# Fitting a minibinder to the repressor KstR

The target is the HTH-type transcriptional repressor KstR from Eubacteriales: MSRIIDNPRELILSKSKEILYNEGYSALNMRNVAKACQIALGTIYNYFPTKKELVMEMMIDYWKKYFLILDSIKHSDGDLYYKLEKIFNELSNFIKTFKEVWLKPELCDTSEFIQSGLEKQYLYMSELIRIIENILSSDTYYTNSELNKRLSSNEIASFIVVNFISMIQMPFFKYESFEKLLKAFLK

The starting design is a 64-residue minibinder: MTIKEMIELLKKDPSSLPRVMLELFIILLDGGDDDDVDDEDIKEAIRVASDNVPPNFFIIIAKS

Predicted starting complex, target first:
């Protein structure tokens, strides 16, 4: 029995992600997506006129879902150090998946894709800094610290984010070591 | 190295970011006991470091 799909756009994105992750980019085509969604091919084109637009929207959705996870961590019951470690682990997984799945020649166009990627990186870094800033500002030990008298929460959050990105580039540097330094730093 | 030297190094060679972050961490943990440590230089170093993070995963295009 045919039924009305409550959110066809979200279904299409979800099924397209499954195809991309499990079968690779060459298996991602509009007919395969339509089959996986059990909807007409024409309906796919109503939401995503081209494969390029589908892929770009899948990438935007990938970033959006990452920040939904971070927002959930921000609102969780854990302390500051629990939240920072969870955010770092999610960032590490996000970057690994992005490099393995999304950085393919077939997905990139020339200057427009590169310029869009630079703009999105700066936007998402700013959002990550803002999330960590909010976590810091909600912690009583941090807000009473001598460090917060010298540097703003934004500056300290920026420092933490840059360290996260640096640690991802340095496979010998362990999060445990960073956390010990951070605890000394925020005391 | 001084914080001003760290800022110049970051501008010339962004690959220095991990080293500079460690050096800055050490200065901040020491509480700025050196009379030449200026909080405004610390703030500028953080800003420059943030601006010069390499976008390794957005711009990498696989070789043809």
């Amino acid at each position: 029995m045919s039924r009305i799909i409550d959110n066809p756009r979200e279904l299409i994105l979800s099924k397209s992600k499954e195809i991309l992750y499990n079968e690779g980019y060459s298996a991602l085509n509009m007919r395969n997506v339509a089959k996986a969604c059990q909807i007409a091919l024409g309906t796919i084109y109503n939401y995503f006129p081209t494969k390029k637009e589908l892929v770009m929207e899948m990438m935007i959705d990938y970033w959006k879902k990452y920040f939904l996870i971070l927002d959930s961590i921000k609102h969780s019951d854990g302390d500051l150090y629990y939240k920072l470690e969870k955010i770092f682990n999610e960032l590490s997984n996000f970057i690994k998946t992005f490099k393995e799945v999304w950085l393919k020649p077939e997905l990139c166009d020339t200057s427009e894709f590169i310029q869009s990627g630079l703009e999105k990186q700066y936007l998402y870094m700013s959002e990550l800094i803002r999330i960590i800033e909010n976590i810091l500002s909600s912690d009583t030990y941090y807000t009473n610290s001598e460090l917060n008298k010298r540097l703003s929460s934004n500056e300290i959050a920026s420092f933490i984010v840059v360290n996260f990105i640096s640690m991802i580039q340095m496979p010998f540097f362990k999060y445990e070591s960073f956390e010990k330094l951070l605890k000394a730093f925020l005391k | 190295m001084t914080i001003k030297e760290m800022i110049e190094l970051l501008k010339k060679d962004p690959s220095s970011l991990p080293r500079v972050m460690l050096e800055l961490f050490i200065i901040l943990l020491d509480g700025g006991d050196d009379d030449d440590v200026d909080d405004e230089d610390i703030k500028e170093a953080i800003r420059v470091a943030s601006d010069n993070v390499p976008p390794n995963f957005f711009i990498i295009i696989a070789k043809s």

The site is largely helical and hydrophobic. Binder helix 2 lies against target F159, V162, F178, L181 and F185, while helix 3 runs from target R150 and E155 past M125 to Q121 and F98.

All structures and effects on binding here are computed, not measured. Each trial makes swaps in the template, the best design so far, and is compared with it.

## 1. S50Q+N56Y

How does S50Q+N56Y affect the predicted favourability of binding? It is essentially unaffected.

Both original residues only graze the target. Q50 reaches target M125 and I129, while Y56 meets K99 and I165 and hydrogen-bonds to Q121 and Q169. The pose also shifts, and the added contacts bring no net gain. Neither swap is kept.

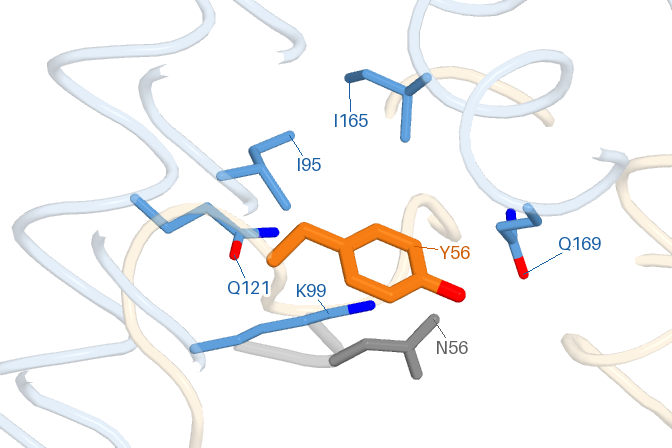
N56Y near target K99, Q121, I165 and Q169, with the old side chain gray, the new one orange and target residues blue. Throughout, dashed lines are the polar contacts of just the one model drawn; the text counts only contacts that most of the models share.

## 2. P18K

Could P18K boost affinity? No, binding is predicted to weaken.

In helix 2, P18 rests against target S166 and M170. With lysine, the complex cannot be placed reliably. A compact, nonpolar ring may suit this spot better than a long, charged chain, and proline stays.

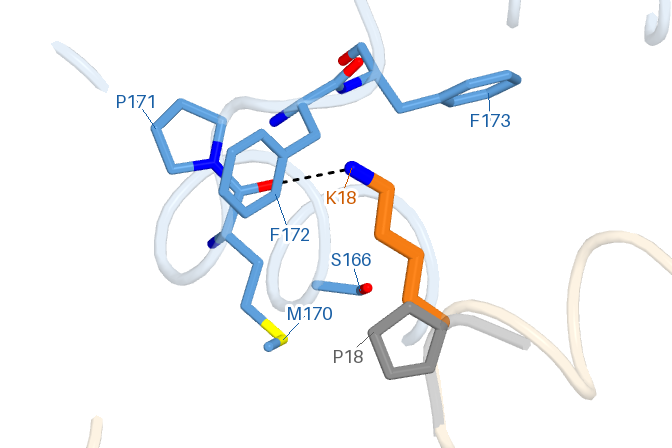
P18K beside target S166, M170 and F173.

## 3. D51A

Up, down or flat: where does D51A send predicted binding? Flat.

D51, in helix 3, only brushes target Y122, and alanine makes no lasting contact. The carboxylate apparently contributes little, and the template is unchanged.

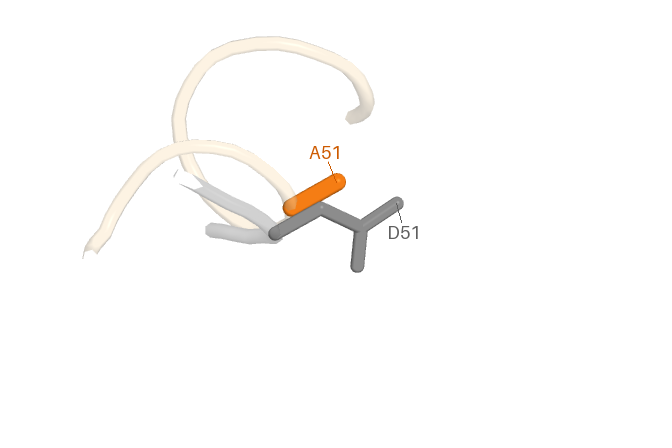
D51A, with no target residue close enough to be drawn.

## 4. I46V+F58Y

Would you expect a stronger or weaker binder from I46V+F58Y? Weaker, by prediction.

I46 sits on target S158 and F159, and F58 among W63, F98, G117 and Q121. The variant has no dependable pose and is dropped. Shortening one hydrophobic side chain or adding a hydroxyl to the other could be responsible.

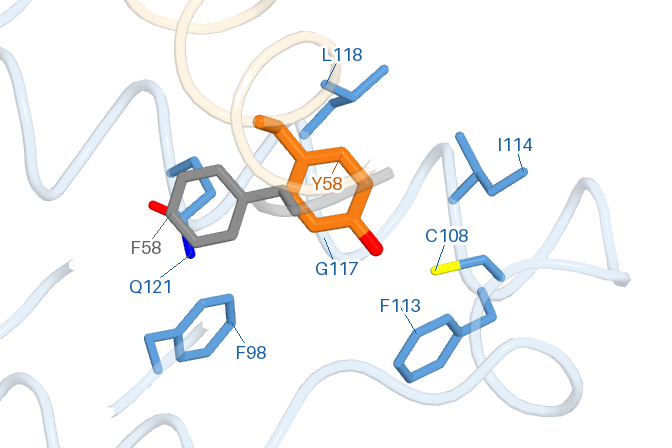
F58Y among target F98, G117, L118 and Q121.

## 5. F25H+F57M

What does F25H+F57M do to the computed favourability of binding? It goes down.

F25 lies against target F159, N163, F178, L181 and F185, and F57 touches I95. No convincing arrangement emerges after the swaps, so both are discarded. Polar histidine plausibly suits that oily patch poorly, though methionine may share the blame.

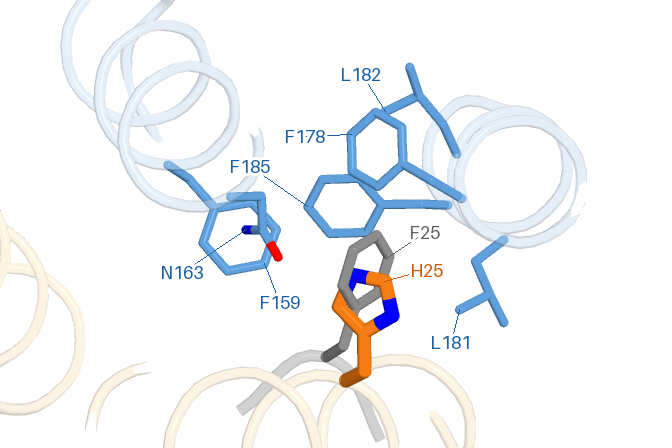
F25H, laid onto the earlier pose, with target F159, F178, L181 and F185.

## 6. P54K

Might P54K raise affinity? Yes, the predicted gain is large.

P54, in helix 3, hardly reaches target Q121. K54 lies along target Y122 and M125 and forms a backbone-to-backbone hydrogen bond with Y122. Binder P55 gains a backbone hydrogen bond to Q121, although V53 loses some packing.

Proline lacks an amide hydrogen and restricts the backbone, so removing it may matter more than adding a charge. This design becomes the template.

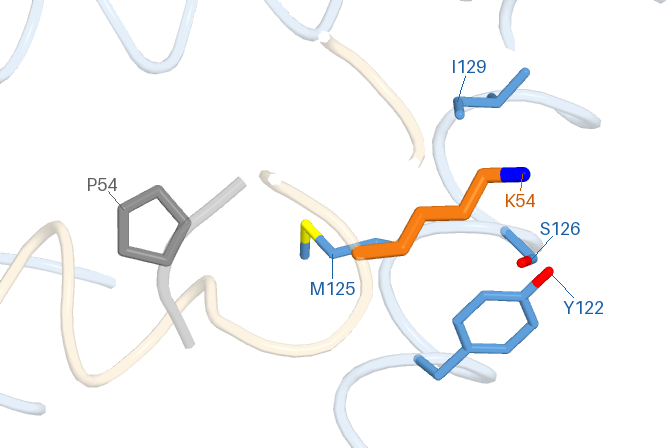
P54K beside target Y122 and M125, with the old binder laid onto the new pose.

## 7. F25L+L29A

Does modelled binding go up, go down or stay flat with F25L+L29A? Up, by a lot.

Both helix 2 side chains shrink. L25 keeps target F159, F178 and L181 but leaves N163, while A29 keeps L181 and gives up A184 and F185. Elsewhere, binder L22 gains target F173, and V53 regains I165.

Less bulk may let the helix settle better, though neither swap can be credited alone. Both enter the template.

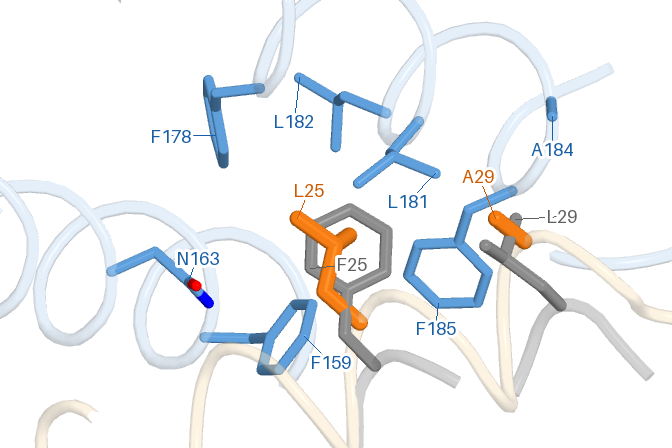
F25L+L29A facing target F159, F178, L181 and F185.

## 8. V53A

Is the V53A variant a stronger or weaker binder? It is predicted to be weaker.

V53, in helix 3, spans target M125, V162 and I165, whereas alanine reaches only M125. Binder K54 also loses its backbone bond to Y122, despite new contacts at F58. Valine's branches probably fill a hydrophobic hollow and steady this stretch, and it stays.

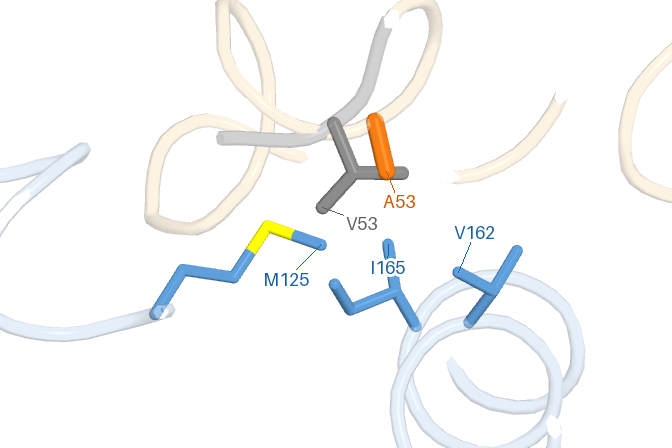
V53A with target M125, V162 and I165.

## 9. D39W+S64E

How does the predicted favourability of binding respond to D39W+S64E? It hardly moves.

W39 trades aspartate's salt bridge with target R150 for packing against L147, R150 and L151. At the binder's tail, E64 gives up serine's backbone bond to target K99 and its contact with Q169. Gains and losses may cancel, and the template stands.

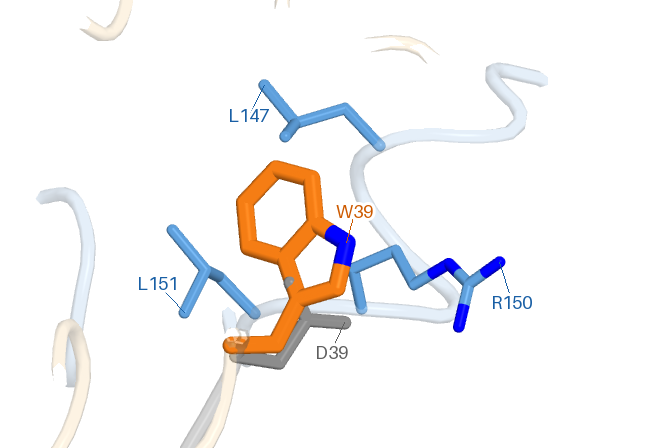
D39W next to target L147, R150 and L151.

## 10. D34N+N56A

Could D34N+N56A tighten binding? No, the prediction is much weaker binding.

Loop position 34 has no steady target contact in either form, and position 56 only skims target Q121. Elsewhere, binder K54 loses its backbone bond to Y122, I46 leaves E155, and F57 leaves I95. The swapped residues' own contacts do not explain the drop. Both swaps are set aside.

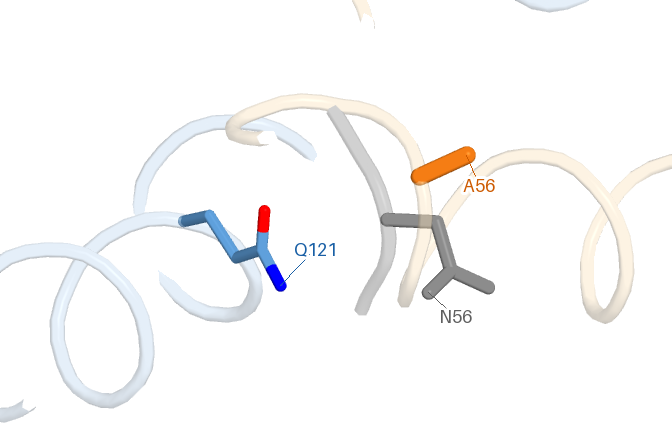
N56A near target Q121.

## 11. A29I

Up, down or flat for computed binding with A29I? Down.

Isoleucine reaches target A184 and F185 as well as L181, but binder P18 loses Q169 and L22 loses F173. Extra bulk at this end of helix 2 may lever the other end away. That would fit trial 7, where alanine replaces leucine. A29 remains.

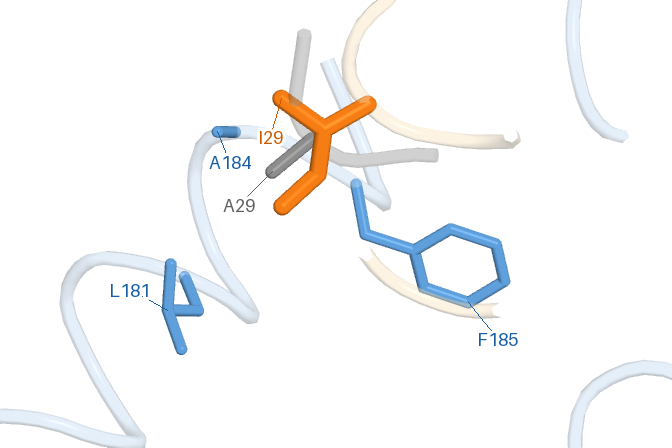
A29I against target L181, A184 and F185.

## 12. F58K

Would F58K make a stronger or weaker binder? Far weaker, as modelled.

F58 contacts target F98, G117 and Q121, with a backbone bond to Q121. Lysine touches only L118, and the backbone bonds from binder K54 and P55 disappear too. The ring seems to anchor this end of helix 3 where a charged chain cannot, so it is retained.

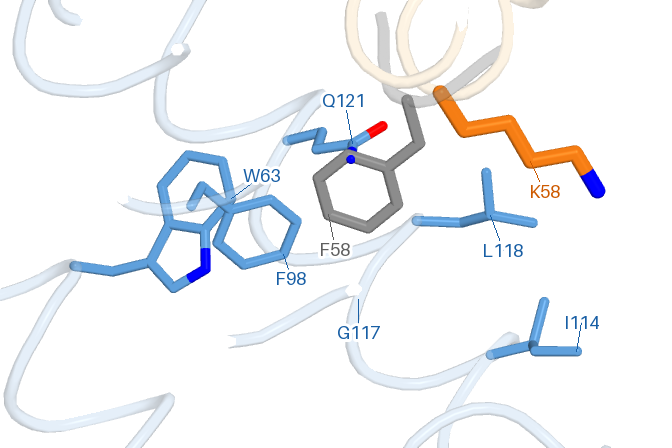
F58K among target F98, G117, L118 and Q121.

## 13. L22H+D39S

What happens to the computed favourability of binding with L22H+D39S? It stays about level.

H22 meets target F173 just as leucine does. S39 gives up the salt bridge to target R150 and makes only glancing contact. As in trial 9, that bridge looks dispensable, although a second swap accompanies its loss both times. Neither swap is adopted.

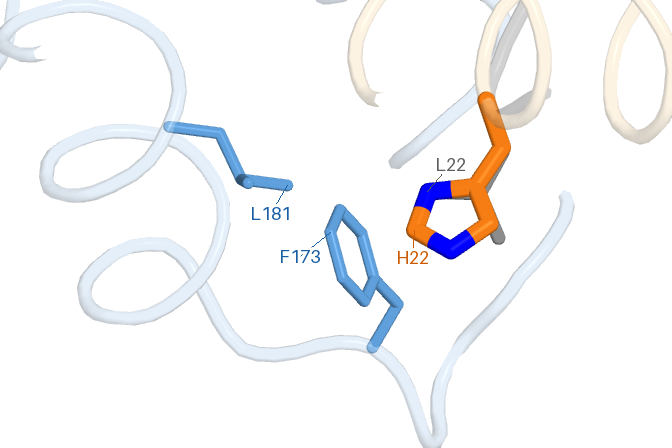
L22H with target F173 and L181.

## 14. L25F+A49Y

Can L25F+A49Y improve affinity? No, it is predicted to fall sharply.

L25 sits on target F159, F178 and L181, and A49, in helix 3, on V162. With both enlarged, no reliable pose is found. Earlier templates accommodate F25, so crowding by tyrosine is a reasonable suspect, though unproven. The template keeps the smaller pair.

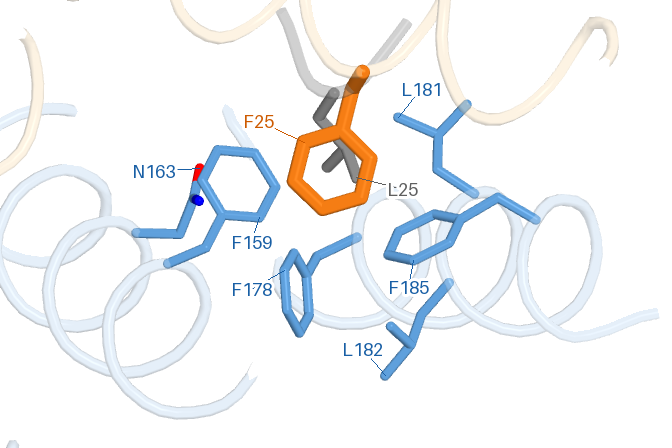
L25F facing target F159, F178, L181 and F185.

## 15. K43R+P55N

Is predicted binding up, down or flat with K43R+P55N? Up.

R43 keeps lysine's contacts with target L151 and E155, adding a salt bridge to E155 and a hydrogen bond to the R150 backbone. Arginine's broad guanidinium group can serve several partners at once. N55 preserves proline's backbone bond to target Q121 and adds packing on Y122. Either swap could supply the gain, and both join the template.

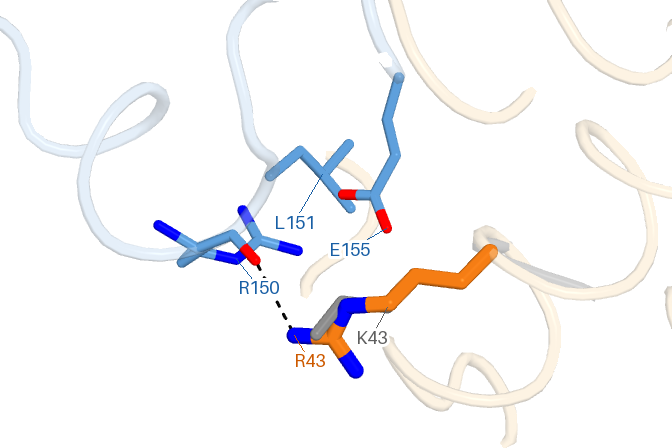
K43R with target R150, L151 and E155.

## 16. L24M+L28D

Stronger or weaker with L24M+L28D? Much weaker, by prediction.

Both helix 2 leucines contact target F159, and L28 also meets F185. Neither replacement holds a contact, and binder L25 and A29 lose packing as well. A carboxylate facing aromatic rings is the likelier culprit, but methionine is not tested alone. The pair is rejected.

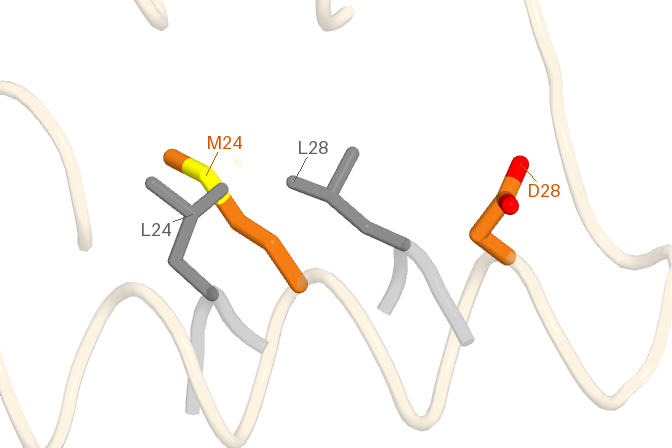
L24M+L28D, with the old binder laid onto the new pose and no target residue close enough to be drawn.

## What KstR wants from a binder

The best design comes from trial 15 and carries F25L+L29A+K43R+P54K+P55N. It is predicted to bind far better than the start, with a confidently modelled interface: MTIKEMIELLKKDPSSLPRVMLELLIILADGGDDDDVDDEDIREAIRVASDNVKNNFFIIIAKS

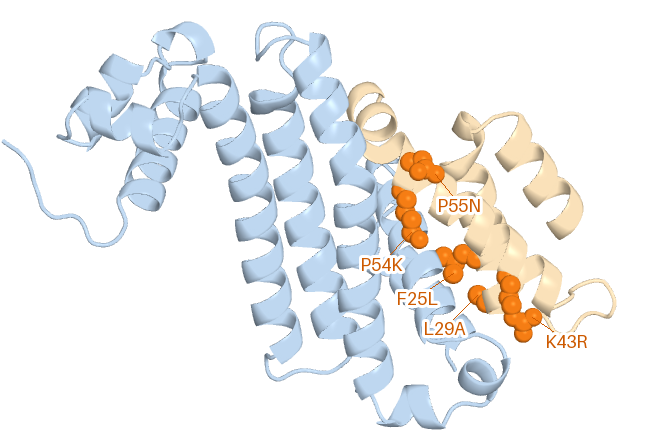
The final complex, with the target pale blue, the binder pale orange and side chains that differ from the start as orange spheres.

On helix 2, the predictions favor proline at 18 and leucines at 24, 25 and 28 against the hydrophobic patch around target F159, with a small alanine at 29.

On helix 3, they favor valine at 53 against target M125, V162 and I165, and phenylalanine at 58 by F98. Lysine in place of proline at 54 gives the clearest single gain, with a backbone bond to target Y122. R43, reaching target E155, is favored together with N55. Paired swaps tentatively support keeping I46, A49 and F57, while positions 22, 39 and 51 look tolerant.

The predictions argue against charge at 18, 58 and probably 28, against trimming V53, and against extra bulk at 29, even when it adds contacts.